The starting design is an antibody Fv that lays its CDR-H3 loop along a strand of its target, a thioredoxin-like fold domain-containing protein from an Anaerolineaceae bacterium. Every structure and binding effect described here is predicted by computation, not measured.

Target sequence: MDTLTVYIADDCWSCAETQRILEDVVPQFPNLLLNLVNTAEQPLPENVFAVPTYLLNGKIISLGNPTREALEKRLASIAAK

Starting design: VH: QVQLKQSGAELMKPGASVKISCKATGYTFTDYIMEWVKQRPGHGLEWIGEIDPENGKTNYNEKFKGKATLTADTSSNTAYMQLSSLTSEDSAVYYCARGDELSVGGKEIYIWDFWGQGTSVTVSS VL: DIQLTQSPASLSASVGETVTITCRASGNIDDLLAWYQQKQGKSPQLLVYNAKILEDGVPSRFSGSGSGTQYSLKINSLQPEDFGNYYCQHLDGDVTTFGGGTKLELK

This is the structural model for those sequences.
């Protein structure tokens, strides 16, 4: 099972768009586990320097919000495997 | 954890062919492009080409078409580069490198995040 | 195709100094530029990508800057391990090009 981890914070202007992107894209991938993490609840890993940041199976795939199309393409590539 | 292990140094005669291997461990081989680079003293780094291991599709620098042939074996997680019709100009260190795509602020960019240790090829006179 | 011109070709500096290496592109590359360090006898290692973003594990004394056709790598407070060769790279997903390199030597 693939995991998409997305870090957000309360004082992050881009993170409202993050939630809309995830709402639009994640339902298309029923076997994907979404792990949405607020930095008020958990500290950022040492290799994550900003929010929002998207990791797929522990690997950074986006610094800041991707386009919906780019995220869909990346997730579709993993699902086909 | 990611490692690209290249085959050992080669001492070759002019006109021969050589095949260099690059074995990938620690990641899913078919998810990443494999890049190849030539380095000669005084000539810096030259991009040779790339292969997508998932489908075998290649993209070559025009300068290296007819000289280099890139292949990948998904059963052994190994990329190969064959150099044909060797001359002294082919004496160099050759690197493989892992290429990936990443989003930054909504823009897709490409990075080479891991490199093999290099393979020295020497073509004697 | 894009050509990259690095300068200087070589420079000498002392530990603790700050140095800047430049990379000029023959056309706009829209920040699609990476910097590599190569120590003697080793493979290149990625330092900076997308002109300004440090790769994981790279010390903060390294920084990338620039836009359009002019880019720089700055190394603050040089350490003994920083001496070696530096290369810029343009990559657009289709073709890649390297700069000619800059050799950074201990004075």
């Amino acid at each position: 099972m693939d995991t998409l981890t997305v870090y957000i914070a309360d004082d992050c202007w881009s993170c409202a768009e993050t939630q809309r992107i995830l709402e639009d894209v994640v339902p298309q991938f029923p076997n994907l586990l979404l792990n949405l993490v607020n930095t008020a609840e958990q500290p950022l890993p040492e290799n994550v320097f900003a929010v929002p940041t998207y990791l797929l199976n522990g690997k950074i795939i986006s610094l800041g919000n991707p386009t919906r199309e780019a995220l869909e393409k990346r997730l579709a590539s993993i699902a086909a495997k | 954890q990611v490692q690209l292990k290249q085959s050992g140094a080669e001492l070759m005669k002019p006109g021969a062919s050589v095949k260099i291997s690059c074995k990938a461990t620690g990641y899913t081989f078919t998810d990443y492009i494999m890049e190849w680079v030539k380095q000669r003293p005084g000539h810096g780094l030259e991009w040779i080409g790339e292969i997508d291991p998932e489908n075998g599709k290649t993209n070559y620098n025009e300068k290296f078409k007819g000289k280099a042939t890139l292949t990948a074996d998904t059963s052994s997680n190994t990329a190969y580069m064959q150099l044909s019709s060797l001359t002294s100009e082919d004496s160099a260190v050759y690197y493989c490198a892992r290429g990936d795509e990443l989003s930054v602020g909504g823009k897709e960019i490409y990075i080479w995040d891991f490199w093999g240790q290099g393979t020295s090829v020497t073509v004697s006179s | 195709d894009i050509q990259l011109t690095q300068s200087p070709a070589s420079l000498s500096a002392s530990v603790g100094e700050t140095v800047t290496i430049t990379c000029r592109a023959s056309g706009n590359i829209d920040d699609l530029l990476a910097w590599y360090q190569q120590k003697q006898g080793k493979s290149p290692q990625l330092l900076v990508y997308n002109a300004k973003i440090l790769e994981d594990g790279v010390p903060s004394r390294f920084s990338g800057s620039g836009s359009g056709t002019q880019y720089s790598l700055k190394i603050n407070s040089l350490q003994p391990e920083d001496f070696g060769n530096y290369y810029c790279q343009h990559l657009d997903g289709d073709v890649t090009t390297f700069g000619g390199g800059t050799k950074l030597e201990l004075k």

Binder residues carry H: for the heavy chain or L: for the light chain, and target residues have no prefix. Numbering is sequential along each chain.

In CDR-H3, H:Ser103 makes backbone-to-backbone hydrogen bonds with the target's Ile61 and Leu63, H:Gly105 with Leu63, and H:Gly106 with Asn65. H:Leu102 lies against Ile60 and Ile61, while H:Val104, L:Tyr49 and L:Ile53 gather around Leu63. Salt bridges join H:Asp100 to Lys59 and Arg74, and both H:Asp31 and H:Glu54 to Lys81. Each new design is made from the best design so far.

H:D31N + H:Y32T leaves predicted binding about where it starts. Neutral H:Asn31 gives up the salt bridge to Lys81 and only grazes Ser77 and Ile78, while the short H:Thr32 loses the tyrosine's contact with Lys59. These CDR-H1 contacts seem dispensable in this setting, but neither mutation is kept.

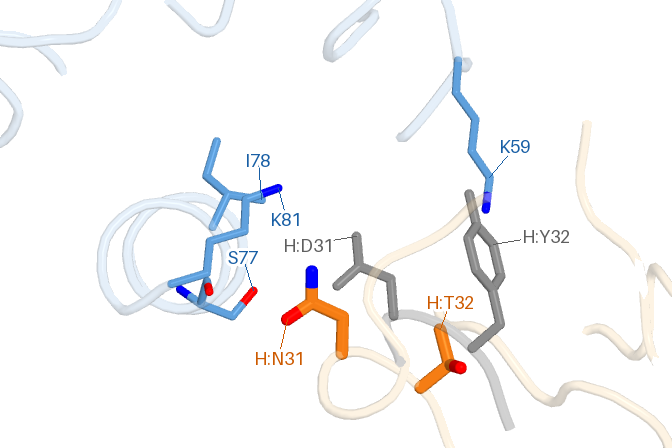
H:D31N + H:Y32T, with old side chains in gray, new ones in orange, and target residues Lys59, Ser77, Ile78 and Lys81 in blue. Dashes in these pictures mark polar contacts in a single prediction; the text goes by what most predictions agree on, which may be fewer bonds.

H:L102I + L:D56E gives a poorer predicted binder. H:Ile102 keeps Ile61 but loses Ile60, perhaps because it branches closer to the backbone than leucine. L:Asp56 rests against Asn47, whereas the longer glutamate only brushes that area. The salt bridge from H:Asp31 to Lys81 also goes.

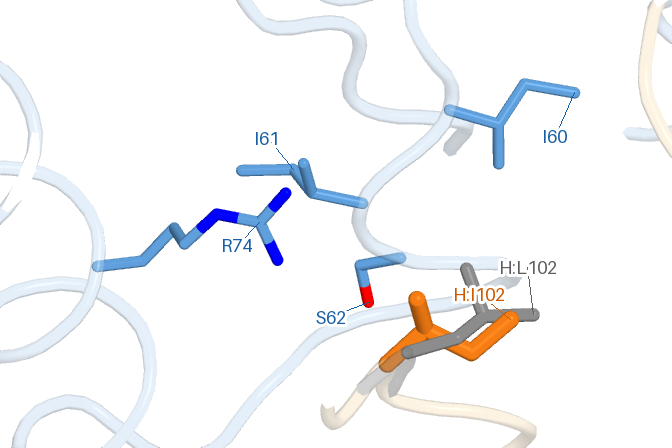
H:L102I beside the target's Ile60, Ile61, Ser62 and Arg74.

With H:V104W, the design is a much poorer predicted binder. Valine sits against Leu63, and with tryptophan the complex cannot be modelled reliably. The bulky indole probably cannot fit while the neighbouring backbone stays paired with the target strand.

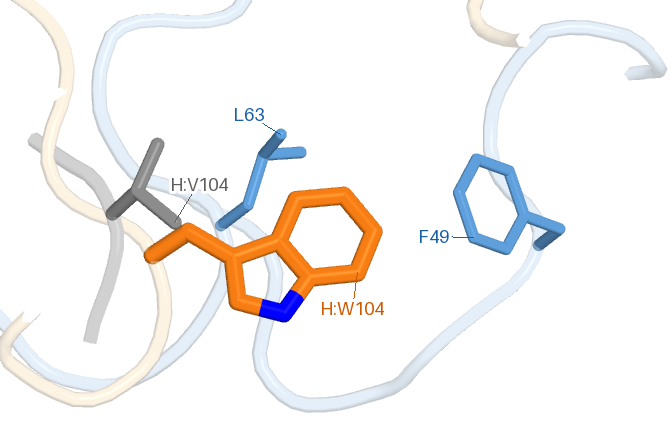
H:V104W with the target's Phe49 and Leu63.

H:Y32H + H:S103N also makes a much poorer predicted binder. Beforehand, H:Tyr32 touches Lys59, and H:Ser103 tucks against Ser62 and Pro66 while bonding to the strand. Afterwards, no dependable binding arrangement emerges. Asparagine may be too large for the serine's place, though the histidine could contribute.

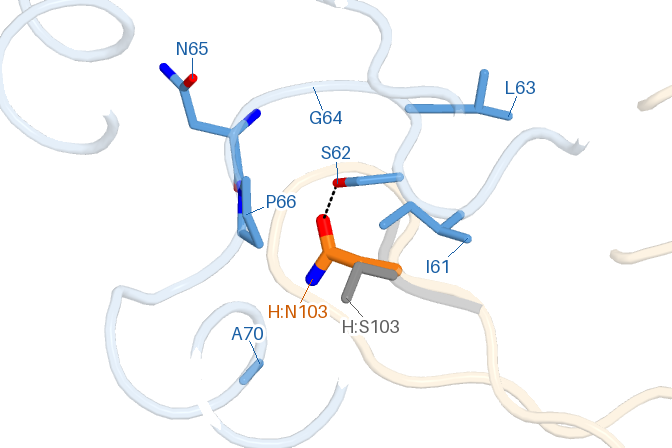
H:S103N next to the target stretch from Ile61 to Pro66, and Ala70.

H:D100W + H:L102V yields a far poorer predicted binder. Tryptophan removes the charge that pairs with Lys59 and Arg74, and valine shortens the side chain covering Ile60 and Ile61. Either could be costly, and the binder's placement is too uncertain to show new contacts.

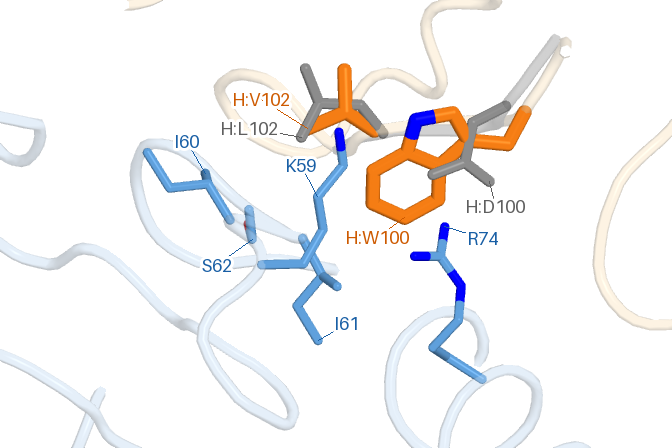
H:D100W + H:L102V near the target's Lys59, Ile60, Ile61 and Arg74.

The H:T30D + H:L102R design is a poorer predicted binder. H:Asp30 loses the threonine's backbone hydrogen bond to Lys81. H:Arg102 only skims Lys59, Ile60 and Ile61, where leucine nestles against the isoleucines. A positive charge is plausibly a poor match for a nonpolar patch beside a lysine.

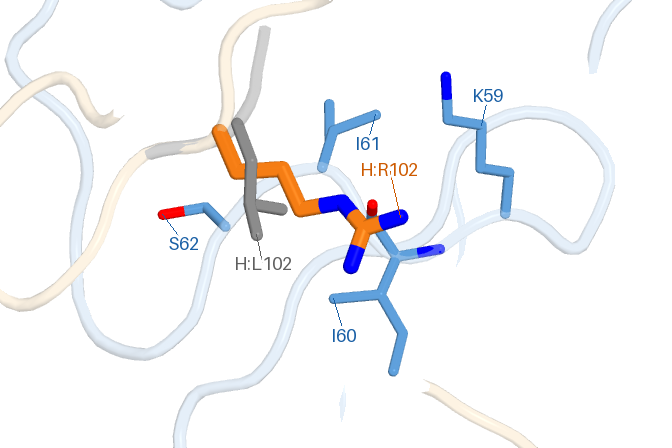
H:L102R along the target strand from Lys59 to Ser62.

H:G105N makes a much better predicted binder and is carried forward. Asparagine keeps the glycine's backbone hydrogen bond with Leu63. Elsewhere, H:Glu108 replaces H:Asp100 as the salt-bridge partner of Arg74, and L:Asp56 leaves Asn47. No new contact at the mutated position explains the gain. Asparagine is less flexible than glycine yet tolerates many of the same turn shapes, so it may steady the loop.

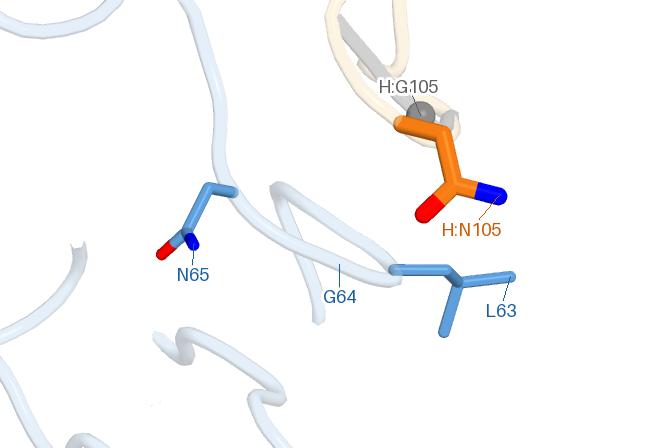
H:G105N with the target's Leu63, Gly64 and Asn65.

Adding H:Y32Q + H:E108Y produces a much poorer predicted binder than the best design so far. In that design, H:Tyr32 touches and hydrogen-bonds to Lys59, and H:Glu108 pairs with Arg74. The mutant has no trustworthy placement on the target. Losing the charge facing Arg74 is one possible cause, but the mutations are not separated.

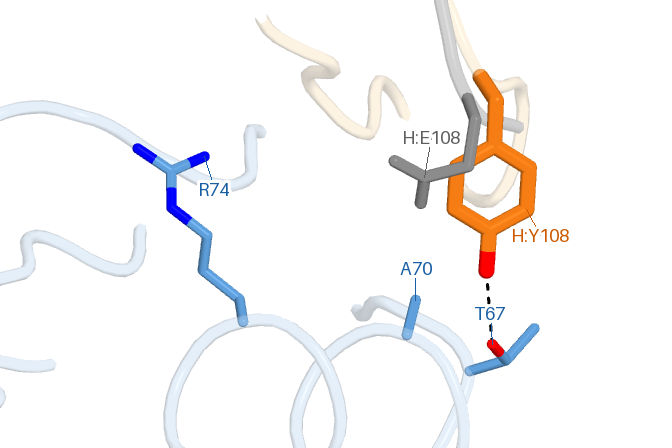
H:E108Y near the target's Thr67, Ala70 and Arg74.

H:Y32H + H:V104I likewise gives a far poorer predicted binder. H:His32 lets go of Lys59, while H:Ile104 still meets Leu63. CDR-H1 picks up contacts with Ser77 and Lys81, but the salt bridges from H:Glu54 to Lys81 and from H:Glu108 to Arg74 disappear. This suggests a shift in how the binder sits, which either mutation might cause.

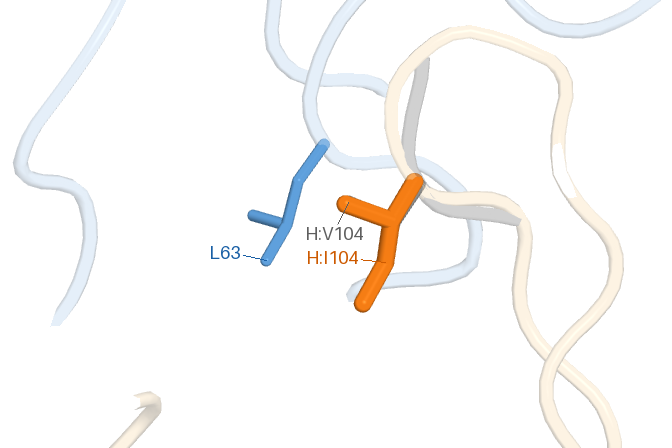
H:V104I beside the target's Leu63.

With L:V95Q, the design is neither a better nor a poorer predicted binder, and the mutation is left out. This CDR-L3 position has no lasting contact with the target as valine or as glutamine.

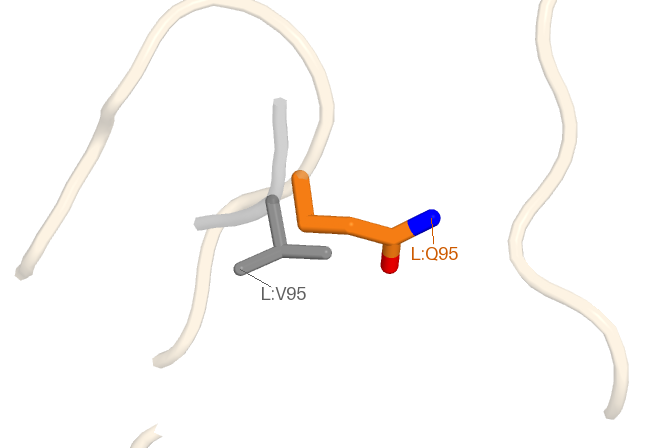
L:V95Q, with no target residue close enough to draw.

H:L102F + H:N105H results in a poorer predicted binder. H:Phe102 touches Ile61 but not Ile60, so a larger hydrophobic side chain does not reproduce leucine's fit. H:His105 retains the backbone bond with Leu63, though it may shape the loop differently from asparagine.

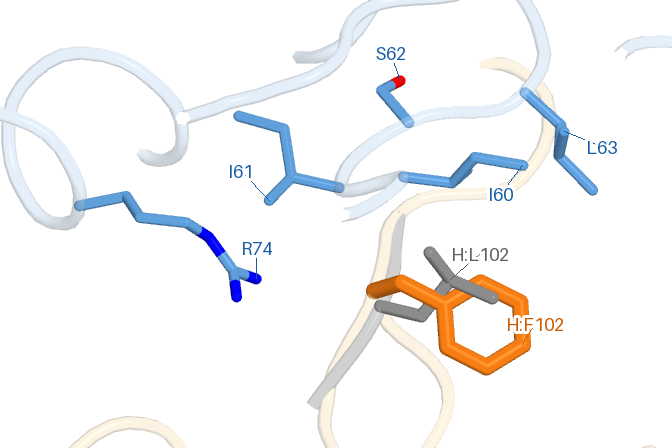
H:L102F with target residues Ile60 to Leu63, and Arg74.

H:G106Y + H:I109V is a better predicted binder and becomes the best design so far. H:Tyr106 preserves the backbone bond with Asn65 and adds packing against Asn65, Pro66 and Thr67, a surface that glycine has no side chain to cover. Neither H:Ile109 nor H:Val109 holds a steady contact with the target. The tyrosine offers a plausible explanation, but an indirect effect of the valine cannot be excluded.

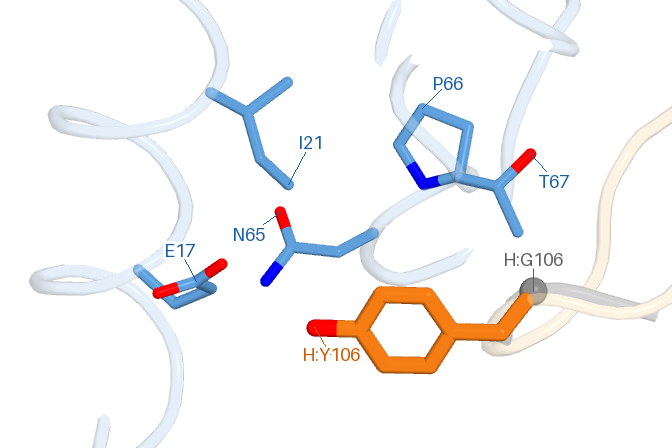
H:G106Y among the target's Glu17, Ile21, Asn65, Pro66 and Thr67.

On this new background, L:V95Q again leaves predicted binding essentially unchanged and is not kept. Neither side chain engages the target.

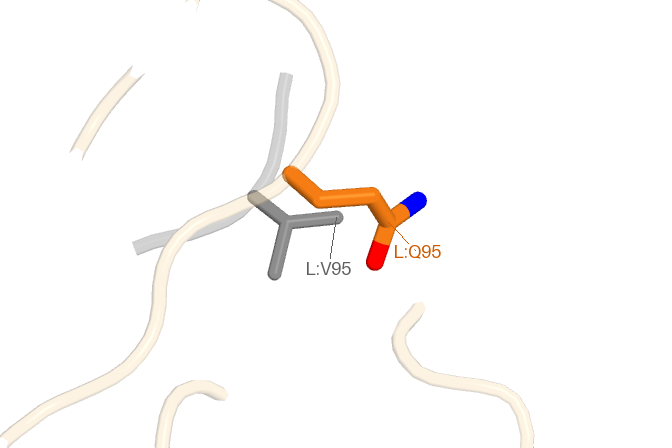
L:V95Q, with no target residue within drawing range.

H:S103H turns the design into a much poorer predicted binder. Histidine keeps the backbone bonds with Ile61 and Leu63 and the packing against Ser62 and Pro66. It also reaches Ala70, and H:Asp113 gains a salt bridge to Lys59. These contacts do not account for the loss. The ring may strain a site sized for serine, which would also fit the earlier design containing H:S103N.

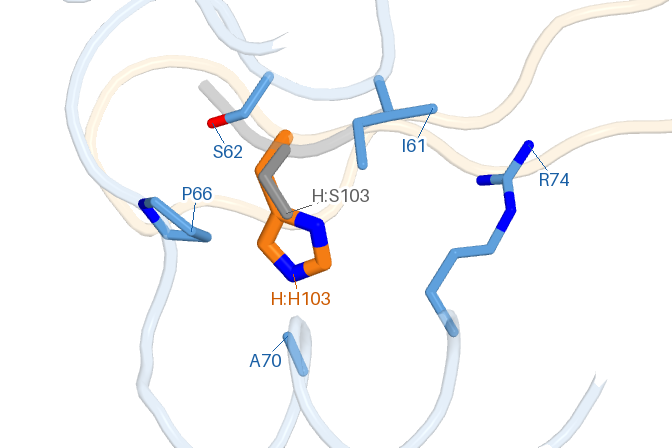
H:S103H with the target's Ile61, Ser62, Pro66, Ala70 and Arg74.

L:D31G + L:V95Q gives a better predicted binder, and both mutations are carried forward. Neither position has a steady target contact before or after. Elsewhere, L:Asn50 now meets Leu63, L:Lys52 meets Phe49, and H:Leu102 regains contact with Ile60. Since L:V95Q alone is neutral, the gain probably depends on L:D31G, which may let nearby CDR-L2 settle closer to the target.

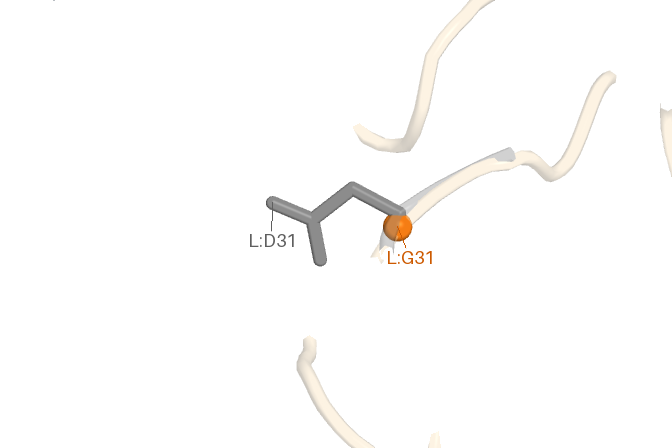
L:D31G, with the old binder laid onto the new pose and no target residue close enough to draw.

H:N105G + H:Y106G restores the original glycines and makes a far poorer predicted binder. The backbone bonds with Leu63 and Asn65 survive, but the tyrosine's packing is gone. H:Leu102 also loses Ile60, and H:Val104 and L:Asn50 lose Leu63, although H:Tyr32 gains contact with Lys59. Together, the removed side chains appear to support packing beyond their own positions.

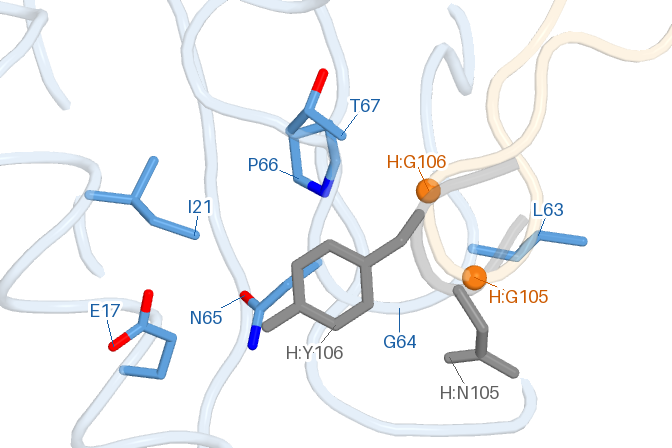
H:N105G + H:Y106G with target residues Leu63 to Thr67, Glu17 and Ile21.

With H:Y106T + L:I53V, the design is a poorer predicted binder. H:Thr106 keeps the backbone bond with Asn65, but its packing shrinks to Thr67. L:Val53 holds Phe49 while losing the isoleucine's reach to Ile60 and Leu63. Both smaller side chains cover less of the target, and either may explain the decline.

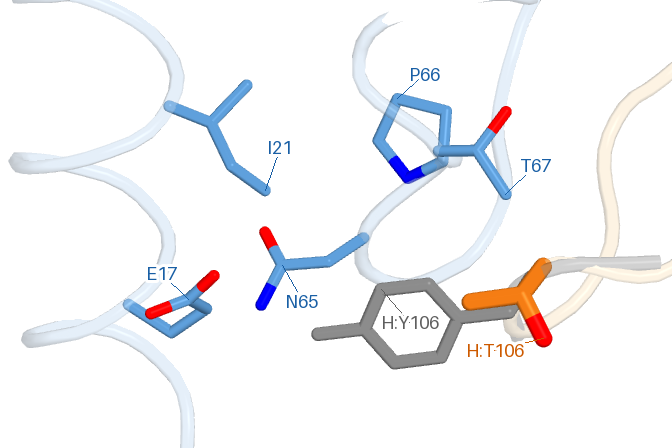
H:Y106T near the target's Glu17, Ile21, Asn65, Pro66 and Thr67.

The best design overall carries H:G105N + H:G106Y + H:I109V + L:D31G + L:V95Q. It is a much better predicted binder than the starting design, and its interface is modelled with confidence.

Final design: VH: QVQLKQSGAELMKPGASVKISCKATGYTFTDYIMEWVKQRPGHGLEWIGEIDPENGKTNYNEKFKGKATLTADTSSNTAYMQLSSLTSEDSAVYYCARGDELSVNYKEVYIWDFWGQGTSVTVSS VL: DIQLTQSPASLSASVGETVTITCRASGNIDGLLAWYQQKQGKSPQLLVYNAKILEDGVPSRFSGSGSGTQYSLKINSLQPEDFGNYYCQHLDGDQTTFGGGTKLELK

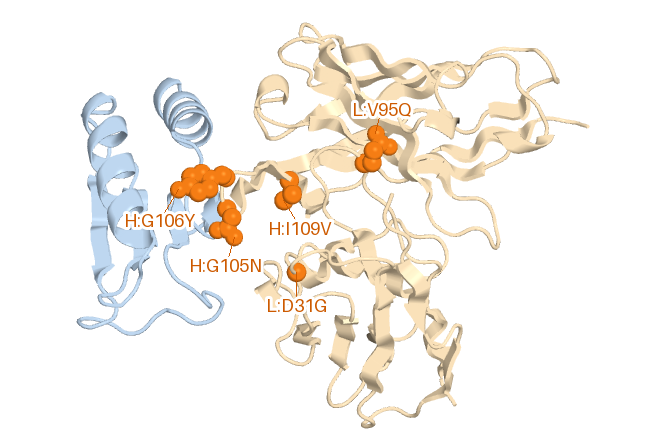
The whole final complex, with the target in pale blue, the binder in pale orange, and side chains that differ from the start as orange spheres.

Against this target, the predictions favor a CDR-H3 whose backbone pairs with Ile61, Leu63 and Asn65 and whose side chains closely match the surface alongside. That means leucine at H:102 to span Ile60 and Ile61, a small serine at H:103, a compact valine at H:104 against Leu63, asparagine over glycine at H:105, and a broad ring such as tyrosine at H:106 to cover Asn65 through Thr67. Around this core, they favor an acidic side chain such as H:Asp100 facing Lys59 and Arg74, and a hydrophobic one as long as L:Ile53 to reach Phe49, Ile60 and Leu63. Glycine at L:31 seems to help indirectly.

The clearest things to avoid are bulky rings at H:103 or H:104 and glycines at both H:105 and H:106. Every design that replaces H:Leu102, H:Asp100 or H:Glu108 is also a poorer predicted binder, although each of those carries a second mutation.